# A nanobody against a chlamydial HPr protein

The starting design is a nanobody modelled against an HPr family phosphocarrier protein from Chlamydiia. It sits with its CDR2 and the adjoining framework laid across a strand and a helix of the target.

Target sequence: MEEKVEANVKVKNKLGLHVRPATQIARILQKRKAKVTLTYKGQSVNARSIMSIMILAAPKNAQLKIEVEGRDASATLKDILSAFHQKFGEDG

Starting nanobody: EVQLVESGGGLVQAGGSLRLSCAASGSTIRKYDIGWYRQAPGKQRVVVASIFLFDAEVYSNSVKGRFTISRDNAKNTVYLQMNSLKPEDTAVYYCWLEKSPSAKYWGQGTQVTVSS

Structure prediction before any mutation:
């Protein structure tokens, strides 16, 4: 089943999308095959690349769009949204 | 037992609007993932819109900006407002609820037909 889904998300952790949140996103995606794109201020990057996520330099309160395409796109998006909601285990 | 009952489907001209409703019984919807899938003629069932446990709203790229999912926890009902309807939106629309990976529930579906 091929799906294309999207959602908006807010960065809630104090340090933003630095190396630790980027690593967590990449780790979530290791278990998935879906294509994941993050967009911030018009810049779109491949969410499987830790370096690409860090280039966004998204700080606390940044609003991003997440686009996911693939067989289990909804489940993949749910995992990523949960990580954002939980502030990647960091202080808010 | 969990039951999901869809309503609001029908025939509508392109550019028109419909509002689907899904009344749940046998479970609250507040704590669980809930939403809408559709199955077009000759295609697989695909997600349209969902509300996850954290009130995160997810939309298929094909319906973003045109459809809005919402829920009324007091009425235990989820809605899908469908605006700017197109012939490609023609499908059977299914309400669904997921309590766990092994406890997924589907409604019977409601037909939406968009004529050109």
């Amino acid at each position: 089943m091929e799906e294309k889904v999207e959602a908006n998300v807010k960065v809630k952790n104090k340090l933003g999308l630095h190396v630790r949140p980027a690593t967590q996103i990449a780790r979530i995606l290791q278990k998935r095959k879906a294509k994941v794109t993050l967009t911030y201020k018009g810049q779109s990057v491949n969410a499987r690349s830790i370096m690409s996520i860090m280039i966004l330099a998204a700080p606390k309160n940044a609003q991003l769009k997440i686009e996911v395409e693939g067989r289990d796109a909804s489940a993949t998006l749910k995992d990523i949204l949960s990580a954002f909601h939980q502030k990647f285990g960091e202080d808010g | 037992e969990v039951q999901l009952v869809e309503s609001g489907g029908g025939l509508v001209q392109a550019g028109g609007s419909l509002r689907l409703s899904c009344a749940a019984s046998g479970s609250t919807i507040r704590k669980y993932d809930i939403g809408w899938y559709r199955q077009a003629p000759g295609k697989q069932r695909v997600v349209v819109a969902s509300i996850f446990l954290f009130d995160a709203e997810v939309y298929s790229n094909s319906v973003k900006g045109r459809f809005t999912i919402s829920r009324d926890n007091a009425k235990n009902t989820v809605y899908l407002q469908m605006n700017s309807l197109k012939p490609e939106d023609t499908a059977v629309y299914y309400c669904w609820l997921e309590k766990s990976p092994s406890a997924k529930y589907w409604g019977q579906g409601t037909q939406v037909t968009v004529s050109s």

Residues are numbered sequentially along each chain, without an antibody numbering scheme. Along the strand, binder Y59 and N61 make backbone hydrogen bonds with target E6 and K4, respectively. Binder K64 forms a salt bridge with target E6 while lying near the like charge of target K65. On the helix, binder F52 rests against target K78 and L81, binder F54 meets target S82 and H85, and binder D33 pairs with the charge of target K78. Binder V58 spans strand and helix, touching target V5 and L77.

All structures here are computed, and every verdict on binding is a prediction drawn from the modelled interface rather than a measurement. Each candidate carries mutations in the nanobody and is compared with the parent sequence, the best design up to that point.

## The helix face and CDR1

The first candidate carries F52Y, at the CDR2 phenylalanine that lies against target K78 and L81. With F52Y in place, predicted binding rises, and this becomes the parent sequence. The tyrosine touches the same residues, so the contacts alone do not explain the gain. Its hydroxyl may suit the partly polar surroundings of the lysine while the ring preserves the packing.

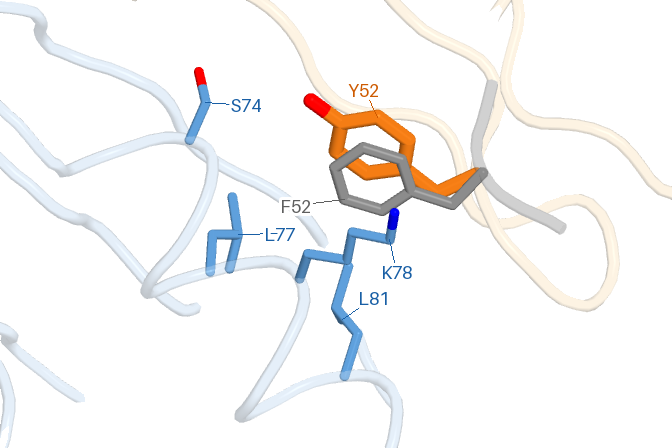
F52Y beside target S74, L77, K78 and L81, with the old side chain in gray, the new one in orange and target residues in blue. The close-ups each come from a single predicted structure, whose polar contacts are dashed; the text goes by what most predictions agree on, which may be fewer bonds.

R30S shortens a CDR1 arginine that has no lasting contact with the target. For this variant, we'd expect binding on par with that of the parent sequence, which is retained. The serine also stays clear of the target, probably explaining why the lost charge matters so little.

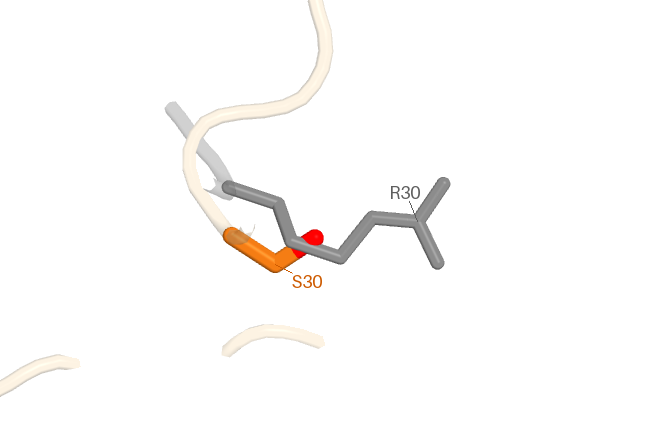
R30S, with no target residue near enough to be drawn.

D33E lengthens the CDR1 acid paired with target K78, while Y52N replaces the ring against target K78 and L81 with a small amide. The resulting complex is likely far looser than the parent's, and neither mutation is kept. The nanobody can no longer be placed reliably. Both changes bear on the same target lysine, so a displaced salt bridge, lost ring packing or both could be responsible.

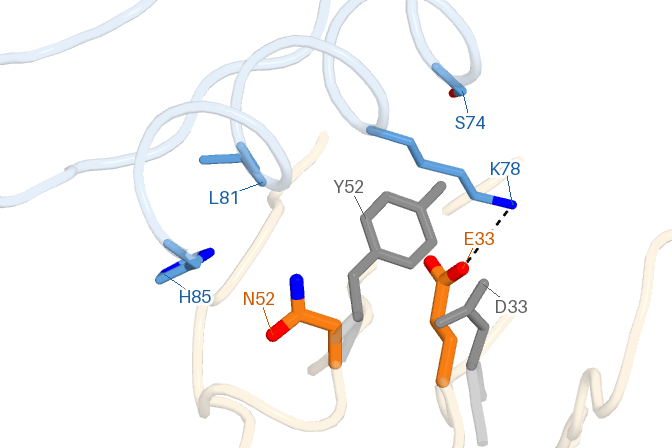
Y52N and D33E with target S74, K78, L81 and H85.

## The strand pairing and surrounding loops

Y59Q alters the CDR2 residue whose backbone bonds to target E6, and E98W puts a bulky ring at a CDR3 position with no steady hold on the target. Following these mutations, the nanobody is predicted to bind much more weakly, so the parent stands. No dependable binding geometry emerges, and the effects of the two changes cannot be separated.

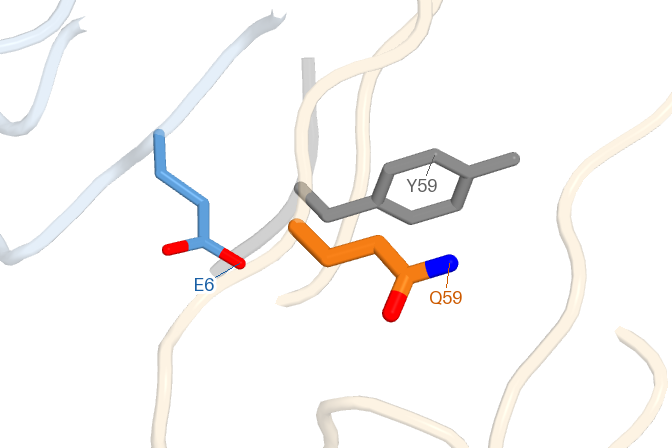
Y59Q with target E6.

Next comes V58F, enlarging the valine that touches target V5 and L77, together with Y59R at the backbone link to target E6. Predicted affinity worsens sharply, and the pair is dropped. The model settles on no trustworthy arrangement. Phenylalanine may be too large for the space between strand and helix, although the arginine could also contribute.

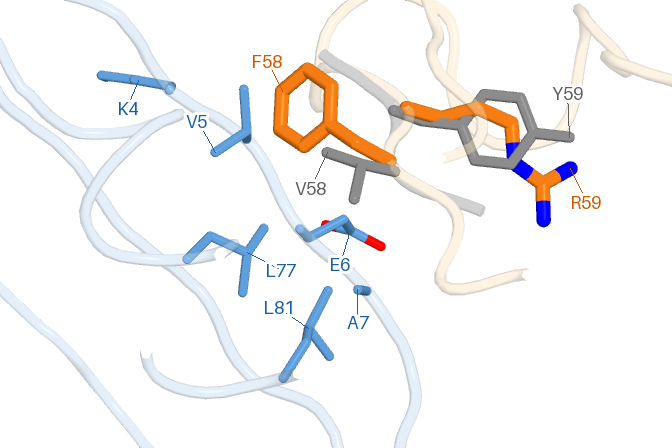
V58F and Y59R laid onto the parent's pose, with target K4, V5, E6, A7, L77 and L81.

F54V trims a CDR2 ring that touches target H85 in the current parent, and Y59I puts a branched aliphatic residue at the link to target E6. With both in place, modelled binding rises, and this candidate becomes the parent sequence. Binder V54 makes no persistent contact, but neighbouring L53 now settles against target L81 and H85, and binder I59 keeps the backbone bond. The smaller residue at 54 may let the leucine reach the helix, and isoleucine suits an extended strand, but neither mutation can be credited alone.

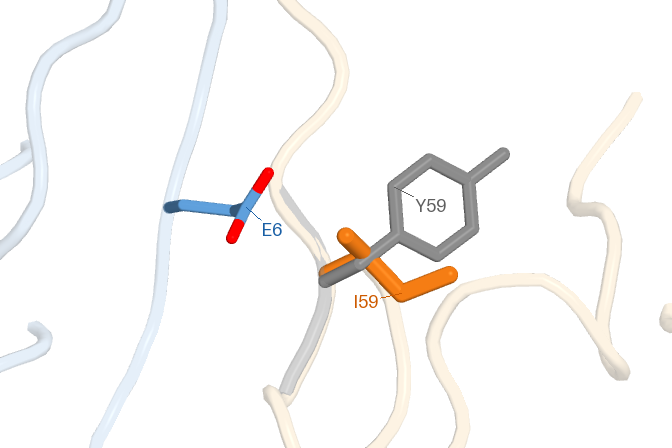
Y59I with target E6.

L53K puts a charge on the side chain now lying against target L81 and H85, and V58P replaces the valine on target V5 and L77. For this variant, we'd expect much weaker binding than the parent's, and it is set aside. Binder K53 loses hold of the helix, and P58 touches target A7 and L77. Binder V47 and V54 pick up target V5 and H85, respectively, evidently without making up the loss. Lysine is probably a poor partner for the target's leucine, and proline may distort the backbone beside the strand pairing.

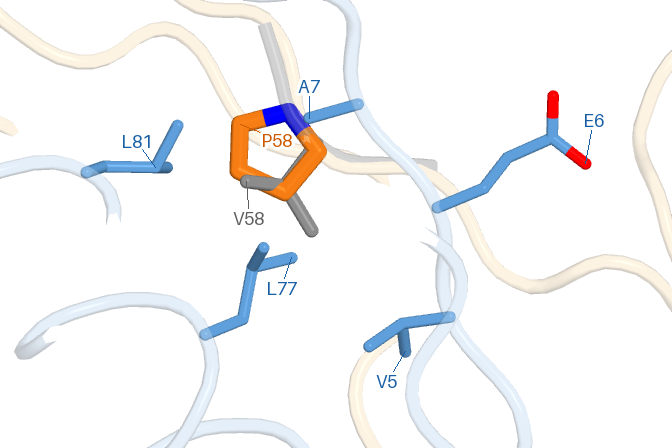
V58P with target V5, E6, A7, L77 and L81.

## Around target K78

D33T removes an acid paired with target K78, while E57G strips a CDR2 side chain that only grazes target E6, A7 and N8. The complex bearing both is likely much looser, and the parent is unchanged. Its geometry is too uncertain to read contacts from. Loss of the salt bridge is a plausible cause, as is extra backbone flexibility from the glycine.

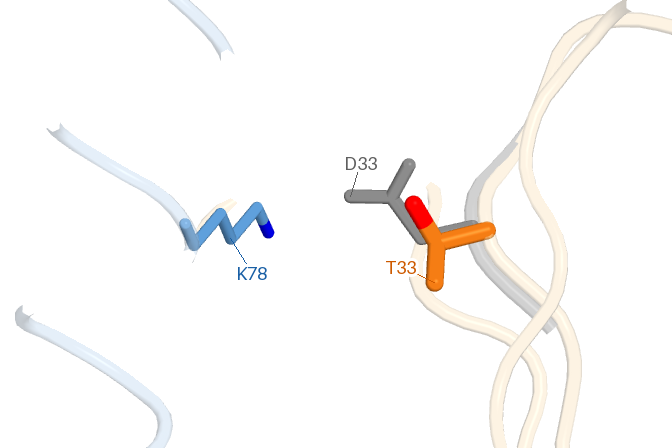
D33T laid onto the parent's pose, with target K78.

Y52S removes the ring on target K78 and L81, and E98D shortens a CDR3 glutamate that, in this parent, also forms a salt bridge with target K78. Following these mutations, the nanobody is expected to bind far more weakly, and neither is carried forward. No reliable placement is found. Serine cannot cover the surface a ring does, and aspartate may fall short of the lysine, so either could account for the loss.

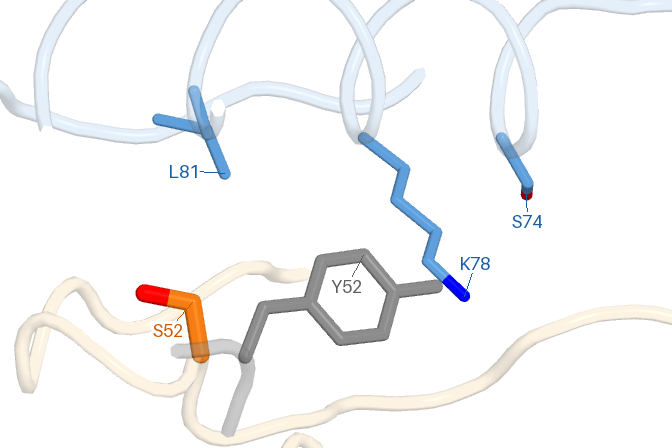
Y52S with target S74, K78 and L81.

## CDR2 along strand and helix

The next mutation, I59N, stands alone at the residue whose backbone bonds to target E6. Computed affinity worsens greatly, so the parent keeps its isoleucine. The hydrogen bond survives, which leaves the drop unexplained by contacts. Asparagine is less hydrophobic and less inclined to form a strand than isoleucine or tyrosine, suggesting that even a backbone contact depends on the side chain that supports it.

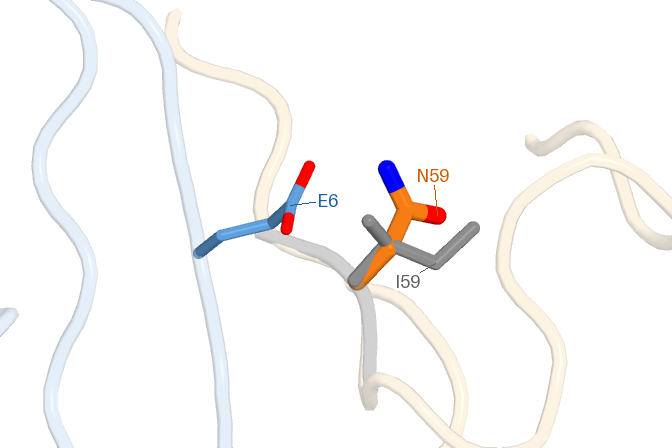
I59N with target E6.

Y52T and I59T put threonine in place of both the ring on target K78 and L81 and the isoleucine opposite target E6. With these in place, predicted binding falls steeply, and the candidate is discarded. The model gives no credible docking. Threonine is comfortable in strands, so the lost ring at 52 or the reduced hydrophobic bulk at 59 seems a likelier cause than backbone preference.

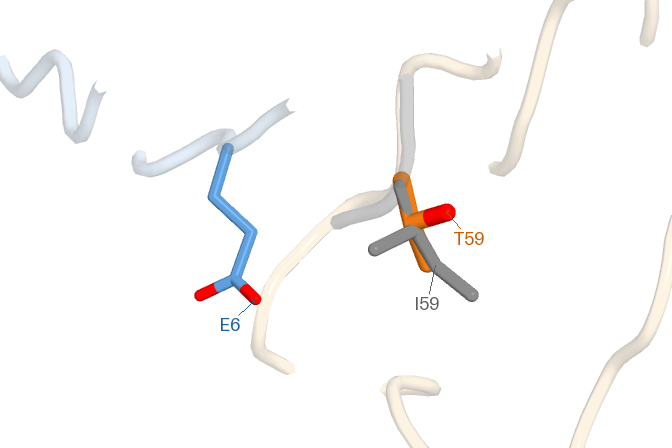
I59T with target E6.

L53M exchanges the leucine on target L81 and H85 for a longer, more flexible nonpolar residue. For this variant, we'd expect binding about equal to the parent's, and the leucine stays. Methionine keeps those contacts and also reaches target S82. The site appears to tolerate another hydrophobic shape, though an added contact need not bring a gain.

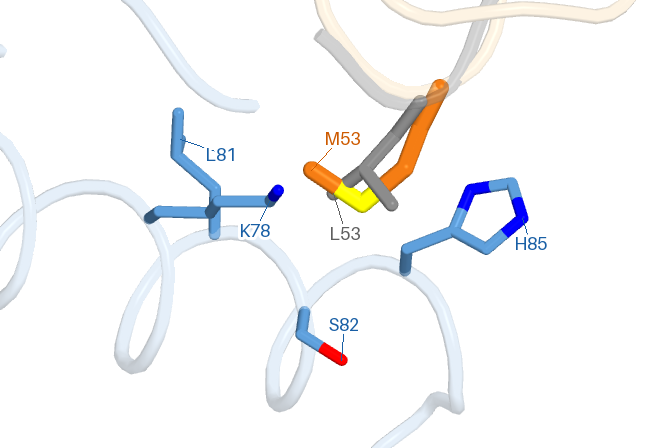
L53M with target K78, L81, S82 and H85.

L53I and I59L swap isomers at the contact with target L81 and H85 and at the backbone link to target E6. This complex is likely far looser than the parent's, and both mutations are left behind. No well-defined pose results. Since only the branching changes, shape probably matters: a branch next to the backbone may fit poorly at 53, or be missed at 59.

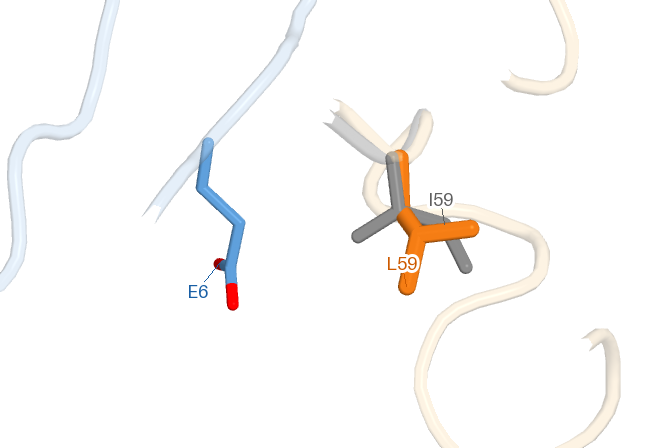
I59L with target E6.

L53F brings an aromatic ring to the position facing target L81 and H85, while S100T alters a CDR3 serine with no stable target contact. Following these mutations, the nanobody is predicted to bind more strongly, and it becomes the parent sequence. Binder F53 spreads across target K78, L81, S82 and H85, and binder I59 now also presses against target E6. Binder T100 remains unengaged. Broader coverage of the helix by the ring is the likelier explanation, although no candidate tests it separately.

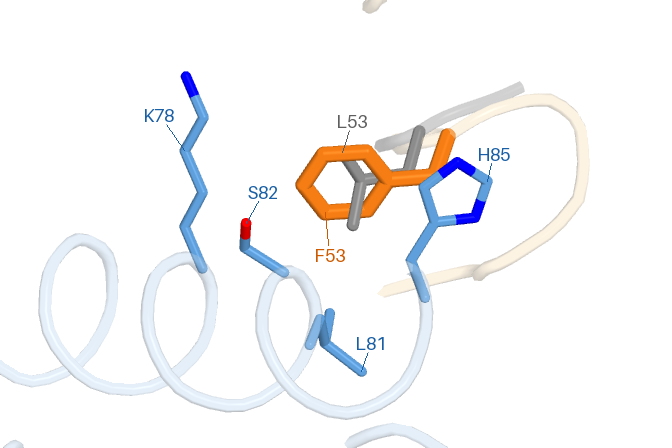
L53F with target K78, L81, S82 and H85.

Another candidate combines V54L, at a valine without steady target contact, and E57I, at the glutamate that brushes target E6, A7 and N8. Expected affinity worsens markedly, and the parent is retained. The nanobody's placement becomes uncertain, and the sparse original contacts do not explain so large a loss. These residues may help set the shape of CDR2.

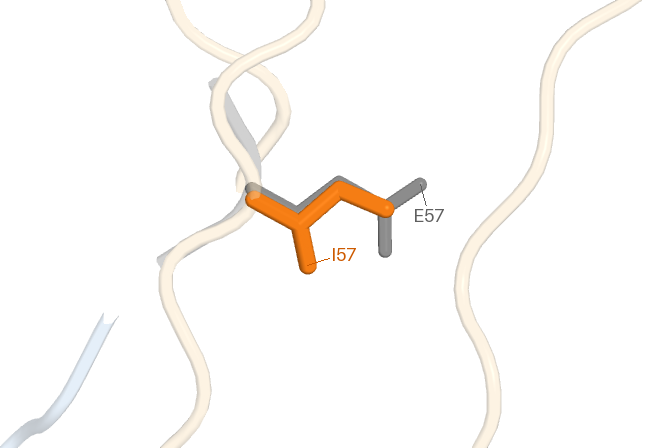
E57I, with no target residue close enough to be shown.

V58A shrinks the valine seated on target V5 and L77. With V58A in place, modelled binding falls sharply, so the valine stays. Alanine only skims target E6, A7 and L77. Binder F53 also loses target L81, S82 and H85, while binder Y52 and V54 take up target L81 and H85, respectively. The valine thus seems both to fill its own site and to hold CDR2 in position on the helix.

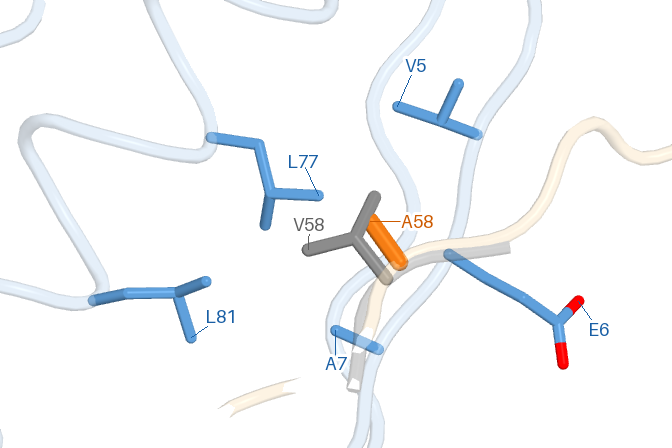
V58A with target V5, E6, A7, L77 and L81.

## The interface as a whole

The best design overall carries F52Y, L53F, F54V, Y59I and S100T. It is predicted to bind far better than the starting nanobody, with moderate confidence in the modelled interface.

Final nanobody: EVQLVESGGGLVQAGGSLRLSCAASGSTIRKYDIGWYRQAPGKQRVVVASIYFVDAEVISNSVKGRFTISRDNAKNTVYLQMNSLKPEDTAVYYCWLEKTPSAKYWGQGTQVTVSS

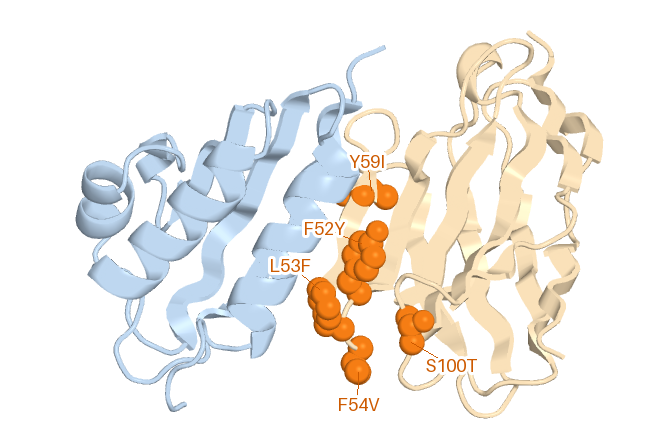
The whole final complex, with the target in pale blue, the binder in pale orange and side chains that differ from the start as orange spheres.

On the target helix, the predictions favor aromatic residues at binder positions 52 and 53: tyrosine against target K78, and phenylalanine across target K78, L81, S82 and H85. Binder A56 adds a small nonpolar contact with target L81, and the binder acids D33 and E98 meet the charge of target K78.

Toward the strand, they favor a medium-sized hydrophobic valine at binder position 58, against target V5 and L77, and a hydrophobic, strand-forming isoleucine at 59. The backbone bonds from binder I59 and N61 to target E6 and K4 persist, as does the salt bridge from binder K64 to target E6.

The clearest things to avoid are alanine at 58 and asparagine at 59, each of which alone greatly weakens predicted binding. Paired mutations argue less directly against small polar residues at 52, lysine or isoleucine at 53, phenylalanine or proline at 58, and changes to the acids at 33, 57 and 98. Even swaps between isomers can be costly in the predictions, so side-chain shape deserves as much attention here as hydrophobicity.